The binder covers a surface made of the target's N-terminal loop, a short helix rich in aromatic residues, and the strands and loops beside them. The target is a putative phage metallopeptidase domain-containing protein from Porcincola intestinalis, possibly just one domain of it, and the binder is a 63-residue minibinder. All structures and effects on binding here are computed estimates, and none has been measured.

Target sequence: MSKEPERAYLSDEFSKMGKEIIDGHADLQFITELGLTIGFLTSNKLKKHDGMAVFADCRKVSEFYKQEFVPFDFLITVYQNTCEFAHFTEKEYRILLYHELLHVGAKQNEKTGEVSMFVRPHDVQEFRTIIDQFGIDWATKGIRPSDSVHAGKFVGELYDEGEDTEEKTGEEDQIQA

Starting binder: MTLEEKFEYAKAHVDDDEADEFADILWVAYQRAKDPDTRSQLYSFYRRASRKFGLPVAPPDDQ

Predicted complex (target, then binder):
């Protein structure tokens, strides 16, 4: 069937790039401050979502898996063949990794001090023609919830969609959208 | 629980849509393991999980 077995590898190159991105962006500094650990993988798998190739994803690692199998809170996988087919430059890899790092979320319970982790959804999902004509804030009148509440805790705290919202374990990102 | 028992518990609670992540975690754990017995055991876990969920099975690393 395939000449090469499908597998993922820890990537020192993406780990270094990811660290540079975290250090260079204020909205990601909570990752270092909370001691969150991220494994960066490159994969030769072809992953599809809704019939479209996936360039990368960000997955939350359960506490059980972190305790027993891997020392990571999150895994970010770059699907190398998809990126190479699209002729990604280094700049595009950095944008991709920044995008995936923005999925990293954490909230500290004010009563117990316990940190919970989750995968943040995208801020918007919208048709290109709407964005091109009216921008991303046409319905909210330029008011963005995440920008209005930074009480010195965590950026991701404001994306807690209520205590009744079911948690997600991962997000798949299709860069074509 | 032994590591074997922890693996069987995890495998029994993984949904089909989480299977790829589970296999990836086991493969990464295998790649990082230094103890030969642990390394062999983790490859066995990876292989068994992959087969249960119909995922491709990579051969062990030569290193």
């Amino acid at each position: 069937m395939s000449k090469e077995p499908e597998r993922a590898y820890l990537s020192d190159e993406f780990s270094k790039m990811g660290k540079e991105i975290i250090d260079g962006h204020a909205d990601l500094q909570f990752i270092t401050e909370l001691g969150l650990t991220i494994g960066f993988l490159t994969s030769n798998k072809l992953k599809k979502h809704d019939g479209m190739a996936v360039f990368a994803d960000c997955r939350k690692v359960s506490e059980f898996y972190k305790q027993e199998f891997v020392p990571f809170d999150f895994l970010i996988t770059v699907y190398q063949n998809t990126c190479e087919f699209a002729h990604f430059t280094e700049k595009e890899y950095r944008i991709l990794l920044y995008h995936e790092l923005l999925h990293v979320g954490a909230k500290q319970n004010e009563k117990t001090g316990e940190v919970s982790m989750f995968v943040r959804p995208h801020d918007v999902q919208e048709f290109r023609t709407i964005i091109d004509q009216f921008g991303i804030d046409w319905a909210t009148k330029g008011i963005r919830p995440s920008d209005s509440v930074h009480a010195g805790k965590f950026v991701g705290e404001l994306y807690d969609e209520g205590e009744d919202t079911e948690e997600k374990t991962g997000e798949e990102d299709q860069i074509q959208a | 629980m032994t590591l074997e028992e922890k693996f069987e518990y995890a495998k029994a609670h993984v949904d089909d849509d989480e299977a790829d992540e589970f296999a990836d975690i086991l493969w990464v754990a295998y790649q990082r393991a230094k103890d030969p017995d642990t390394r062999s055991q983790l490859y066995s876990f990876y292989r068994r999980a992959s087969r249960k969920f119909g995922l491709p099975v990579a051969p062990p690393d030569d290193q």

Each step makes one or more swaps in the incumbent, the best binder so far, and is compared with it.

Step 1 is I25L, which is predicted to make for an unchanged binder against the target. In the binder's second helix, I25 lies against target Y65 and V70. Leucine keeps both and also reaches target L75, while binder D61 loses its salt bridge to target R7. In this setting, either branched hydrophobic side chain seems to serve. The starting design remains the incumbent.

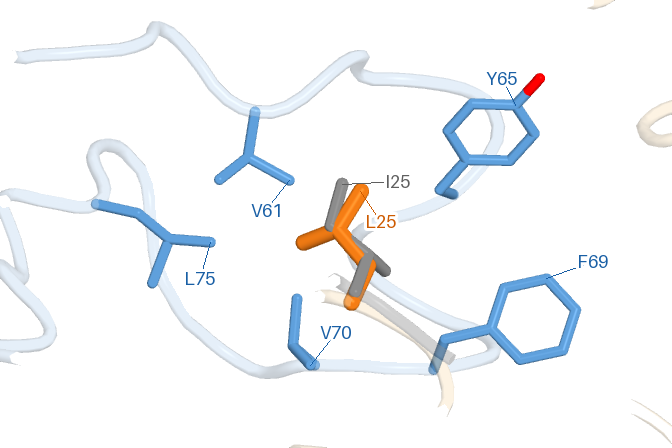
I25L beside target Y65, F69, V70 and L75, with the old side chain in gray, the new one in orange and target residues in blue. Here and below, any dashes link polar atoms that lie close in one sampled model; a bond that most other predictions lack is treated as absent in the text.

In step 2, the E18Q mutation spares predicted affinity for the target. Neither glutamate nor glutamine at this second-helix position holds a lasting contact with the target, which probably explains why removing the charge matters little. The swap is not kept.

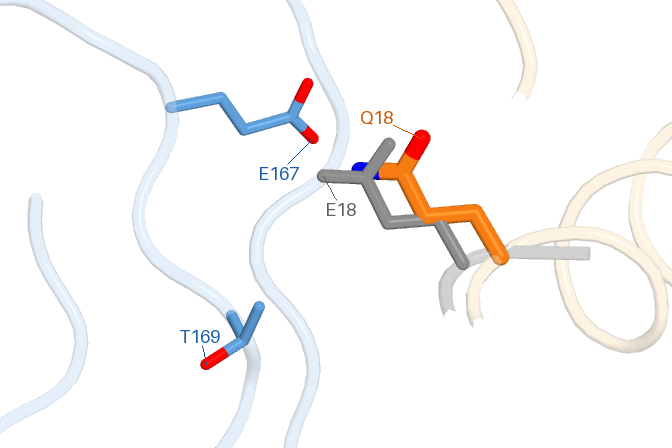
E18Q, shown with target E167 and T169.

Step 3 combines A29V, Q31M and F45Q, and predicted binding drops steeply. In the incumbent, A29 in the second helix and F45 in the third both meet target F69, while Q31 rests on target Y9. The variant cannot be placed reliably on the target, so its contacts are unknown. Crowding F69 with valine, or replacing a neighboring ring with a polar amide, could each do harm, but no single swap can be blamed. All are discarded.

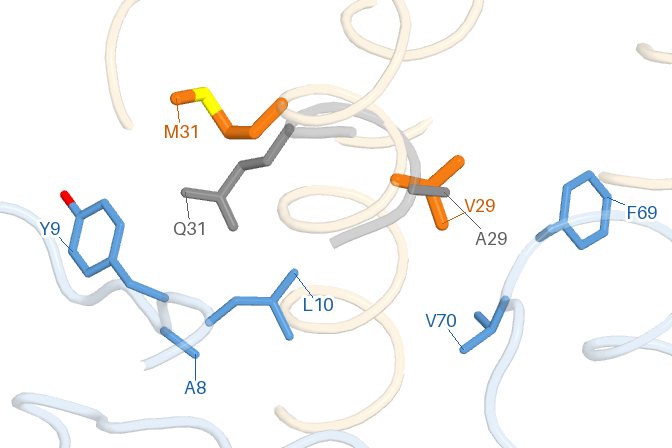
A29V and Q31M near target A8, Y9, L10 and F69.

Step 4 puts A10L, D20I and W27Y in the binder, giving what is predicted to be a poorer binder than the incumbent. Beforehand, first-helix A10 touches target F64, and D20 forms salt bridges with target K45 and R59. W27 leans on target R7 and hydrogen-bonds to the backbone of target A8. No dependable complex emerges afterwards. Isoleucine cannot pair with a positive charge, and tyrosine would put its hydrogen-bond donor elsewhere, so there are several possible causes. The incumbent stands.

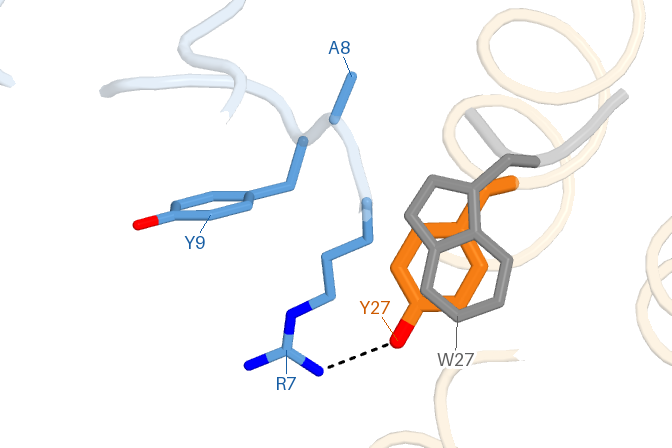
W27Y with target R7, A8 and Y9.

For the D24L, A29L, P56V variant of step 5, predicted affinity falls relative to the incumbent. Binder D24 normally pairs with target K45 and R59, A29 adjoins target F69, and loop residue P56 only grazes target E6. The new binding geometry is uncertain. Losing an acid beside a basic patch and enlarging position 29 are both plausible costs, and the set is dropped.

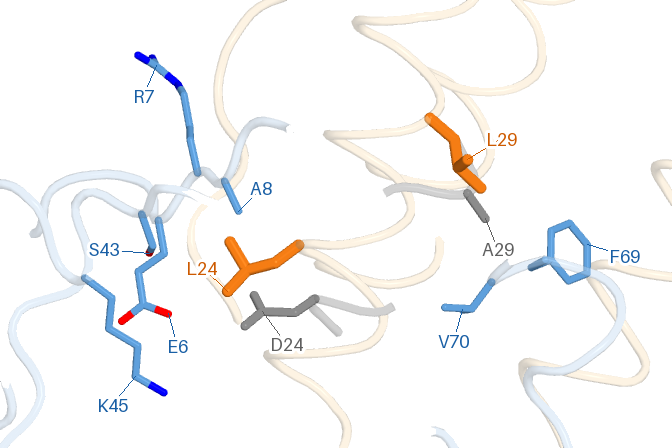
D24L and A29L near target R7, K45, F69 and V70.

As far as binding the target goes, V28I in step 6 is predicted to be beneficial. From the second helix, V28 sits in a hydrophobic hollow formed by target L10, L41 and V70. Isoleucine retains these partners and extends to target Y9. The extra carbon probably fills the hollow more fully while preserving the branched shape. Although binder K6 slips off target F64 and binder F45 off target F69, this variant becomes the incumbent.

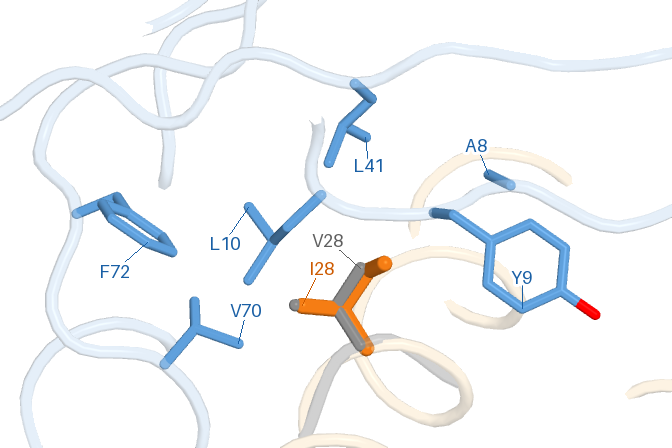
V28I among target Y9, L10, L41 and V70.

Step 7, D61V, makes for an essentially unchanged binder in the prediction. In the binder's C-terminal loop, D61 forms a salt bridge with target R7, which valine merely brushes. Meanwhile the K6 and F45 contacts lost in step 6 return. The salt bridge may be worth little, or these gains may offset it. The incumbent keeps D61.

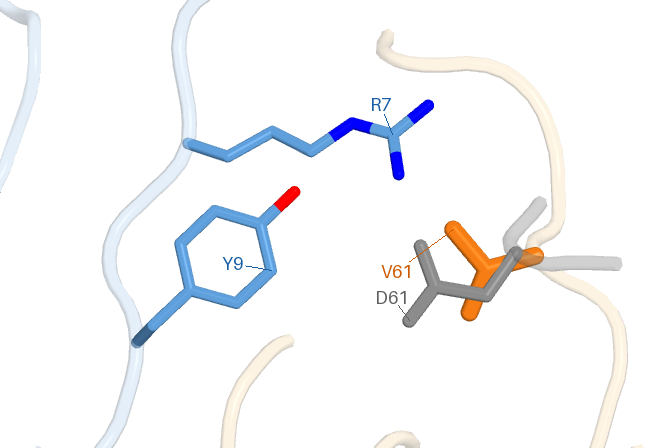
D61V next to target R7 and Y9.

In step 8, the mutations E21R, A58L and D61Y together compromise predicted affinity. Before the swaps, second-helix E21 lies along target R59, and loop residues A58 and D61 both engage target R7. The variant has no well-defined position on the target. An arginine facing R59 could be repelled, and the bulkier loop could fit poorly around R7, but these effects are not separated. None of the swaps is retained.

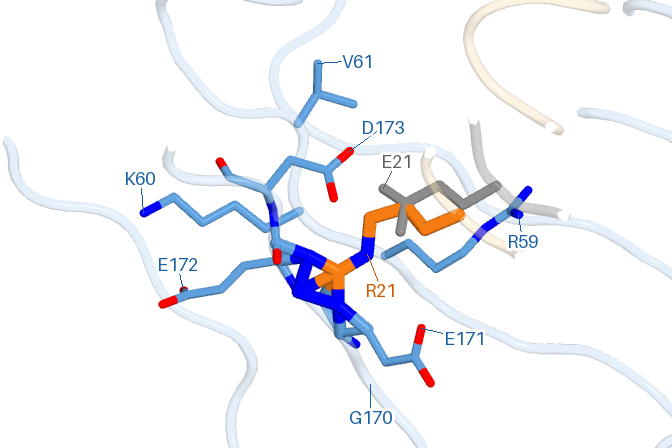
E21R with target R59, K60 and V61.

Given K6A, Y46F and A58P in step 9, predicted binding rises sharply. In the first helix, K6 gives up its salt bridge to target E68, but alanine still touches that residue and adds target F69. Binder M1 now meets target F64 and E68, and binder L3 meets F69, suggesting that a shorter side chain lets the helix settle closer.

In the third helix, Y46 hardly reaches target E6, whereas F46 rests against target R7. In the loop, proline keeps A58's contact with R7, adds target P5 and may stiffen the backbone. Some contacts disappear: binder I28 with target Y9, binder L42 with target F69, and the D61 salt bridge. The credit belongs to the swaps as a group, and all three enter the new incumbent.

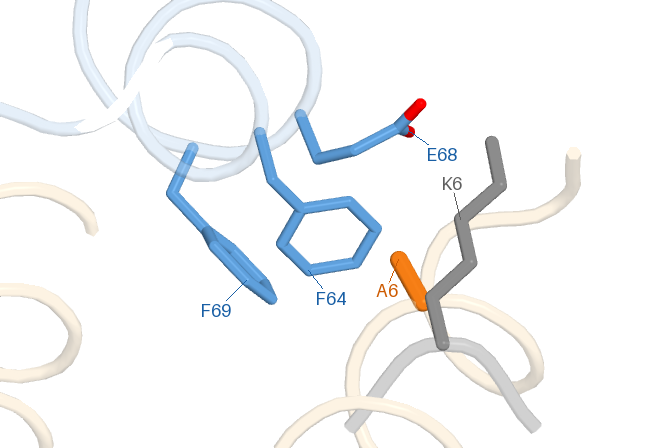
K6A facing target F64, E68 and F69.

Step 10 places L3Y, D20N and I25L in the binder, for a design expected to bind far more poorly than the incumbent. Tyrosine preserves L3's contact with target F69 and adds a hydrogen bond to the backbone of target E68. However, N20 cannot form the salt bridges that D20 now makes with target R7 and K45. L25 also loses F69, which I25 reaches in this incumbent, and binder A6 parts from the same ring. The new hydrogen bond apparently cannot make up for these losses, and the variant is set aside.

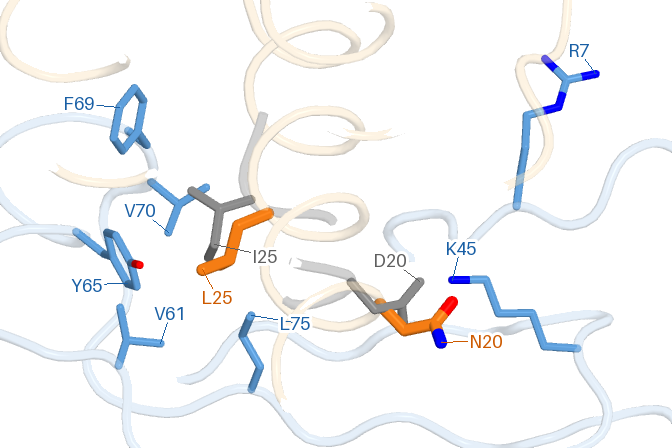
I25L and D20N with target R7, K45, Y65, F69 and V70.

For the A23G, A29E, Q31I variant of step 11, predicted affinity falls a long way. All three positions are in the second helix. A23 is at the fringe of target R7, A29 abuts target F69, and Q31 now hydrogen-bonds to the backbone of target A8 and L10 as well as touching Y9. No trustworthy arrangement is found for the variant. Glycine can loosen a helix, glutamate suits an aromatic face poorly, and isoleucine has no side-chain hydrogen-bonding group, so any of them may contribute. The incumbent is unchanged.

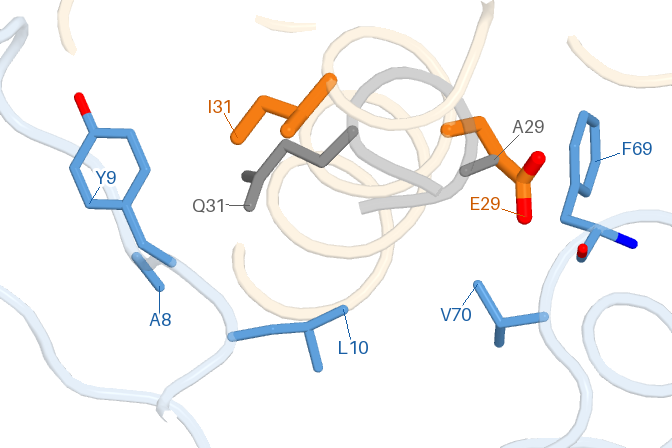
Q31I and A29E beside target A8, Y9, L10 and F69.

In step 12, L42F is predicted to be detrimental to binding. Third-helix L42 has no persistent contact in the incumbent, whereas phenylalanine reaches target F69, as does binder A10. In exchange, binder M1, E21 and I28 lose target E68, Y65 and L75, respectively. The larger ring may wedge the binder out of its best fit, so that a local gain costs contacts across the interface. L42 stays.

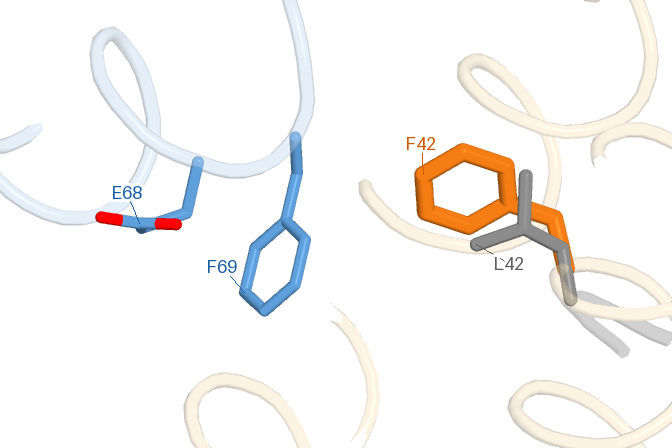
L42F near target E68 and F69.

Step 13 applies I25L alone to the present incumbent, and it makes for a much worse predicted binder. I25 spans target Y65, F69 and V70, but leucine misses F69. Binder E21 shifts from target Y65 to a salt bridge with target R59, binder D24 loses its own bridge to R59, and binder M1 leaves target E68.

This swap was neutral in step 1, when I25 had no F69 contact to lose, so the closer fit seems to have made side-chain shape important. I25L could also account for much of the decline in step 10, leaving the cost of D20N unresolved. Isoleucine is retained.

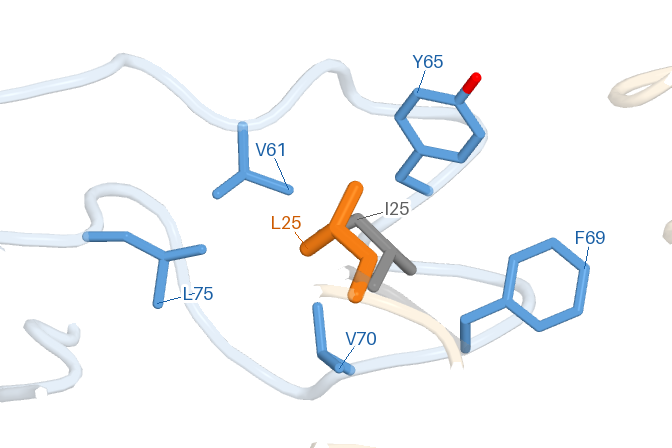
I25L among target Y65, F69, V70 and L75.

The W27M, Q31I and R32L mutations of step 14 compromise predicted affinity. Methionine loses W27's hydrogen bond to target A8 and its close fit against target R7 and Y9. I31 still touches Y9 but gives up Q31's hydrogen bonds to the backbone of target A8 and L10. L32 keeps all of R32's partners, target L10, P71 and F72. The likeliest cost is therefore the lost bonding to the target's N-terminal loop, whose backbone needs polar partners. These swaps are not carried forward.

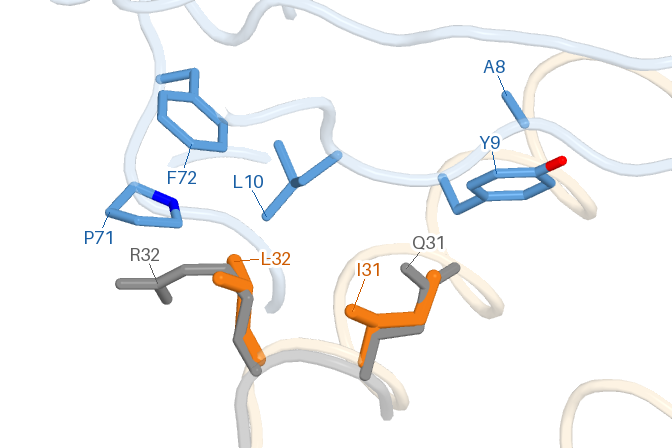
R32L and Q31I with target Y9, L10, P71 and F72.

Given R32D in step 15, predicted binding stays level. The long arginine in the second helix lies across target L10, P71 and F72, while aspartate reaches only P71. Since both shortening the side chain and reversing its charge are tolerated, these contacts probably contribute little. The incumbent keeps R32.

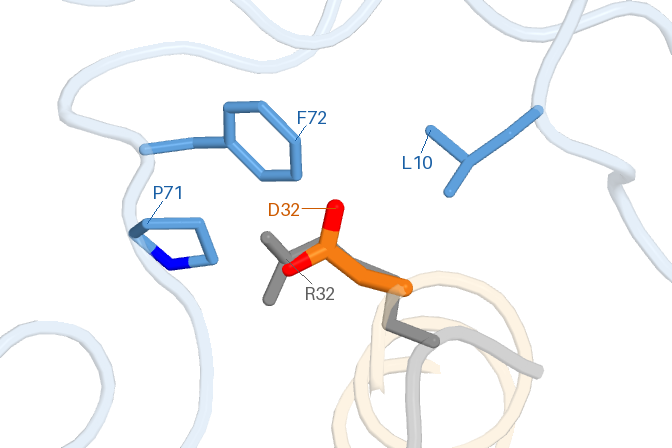
R32D beside target L10, P71 and F72.

Step 16 introduces A6G in the binder, which is predicted to bind far more poorly than the incumbent. Alanine's methyl group fits against target E68 and F69, whereas glycine only skims them. Binder M1 also loses E68, and binder I28 trades target L75 for Y9. Removing the methyl probably leaves a gap and makes the first helix less stable, so there is a limit to how small this position should be. A6 stays.

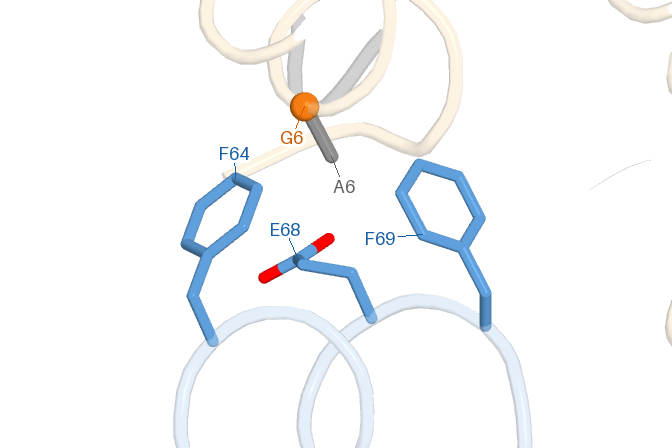
A6G with target F64, E68 and F69.

For the A10K, F22M, A23W variant of step 17, predicted affinity falls steeply. In the incumbent, A10 sits just off target F64 and Y65, F22 lies against Y65, and A23 is close to target R7. How the variant would sit is unresolved. Two alanines become much larger, one of them charged, and an aromatic contact is replaced, so crowding and poorer packing are both possible. The set is rejected.

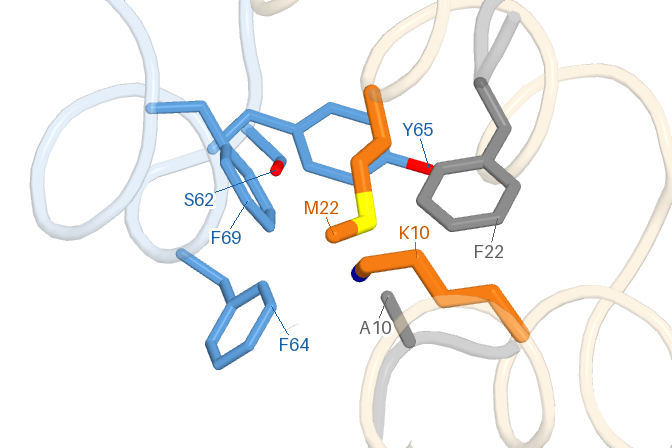
A10K and F22M, with the variant laid onto the earlier design's pose, near target F64, Y65 and F69.

As far as binding the target goes, D61V in step 18 is predicted to be beneficial. Binder D61 has had no stable partner since step 9, and valine makes only a glancing contact with target Y9. Unlike in step 7, where the swap was neutral, there is no salt bridge to give up. That may explain the different outcome, though the contacts do not account for the gain itself. The swap is kept.

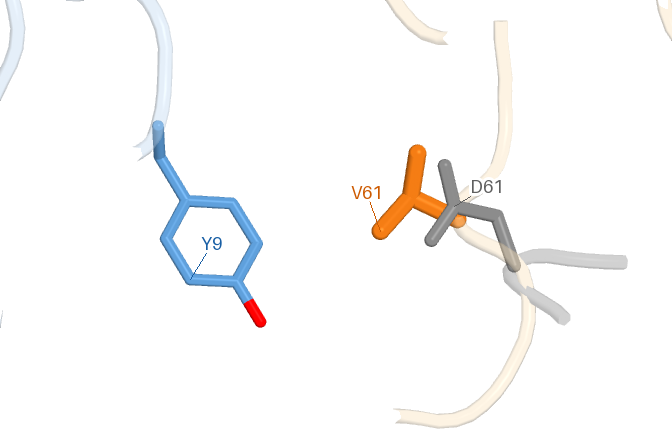
D61V near target Y9.

This last incumbent is the best design overall. It carries K6A, V28I, Y46F, A58P and D61V, has a confidently modelled interface, and is predicted to bind far better than the starting design.

Final binder: MTLEEAFEYAKAHVDDDEADEFADILWIAYQRAKDPDTRSQLYSFFRRASRKFGLPVPPPVDQ

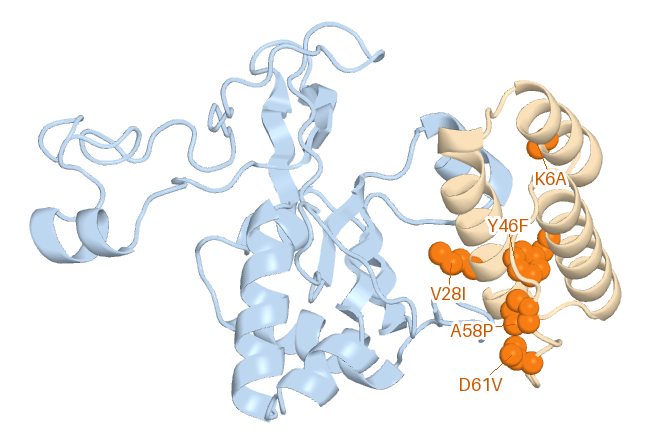
The final complex, with the target in pale blue, the binder in pale orange and the side chains that differ from the start as orange spheres.

The predictions favor a binder that fits closely around target F64, Y65, F69 and V70, with its second helix carrying most of the interface. The clearest preferences, each supported by a single swap, are isoleucine over leucine at binder position 25, isoleucine over valine at 28 in the hollow of target L10, L41 and V70, and alanine over glycine at 6. Binder M1, L3, F22 and L26 add nonpolar cover around the target's aromatic helix.

Evidence from grouped swaps is less direct. It favors a small residue at binder position 29, and W27 and Q31 to hydrogen-bond with the backbone of target A8 and L10. It also supports acids at binder positions 20 and 24, facing the target's basic patch around R7 and R59, and F46 and P58 against target R7. Binder positions 18 and 32 tolerate the changes tried, and 61 does well with valine once its salt bridge is gone.

The predictions discourage extra bulk beside target F69, as at binder position 42, and replacing the polar anchors with hydrophobic side chains. They also warn against assuming that a swap tolerated in an early design will stay harmless once the fit tightens.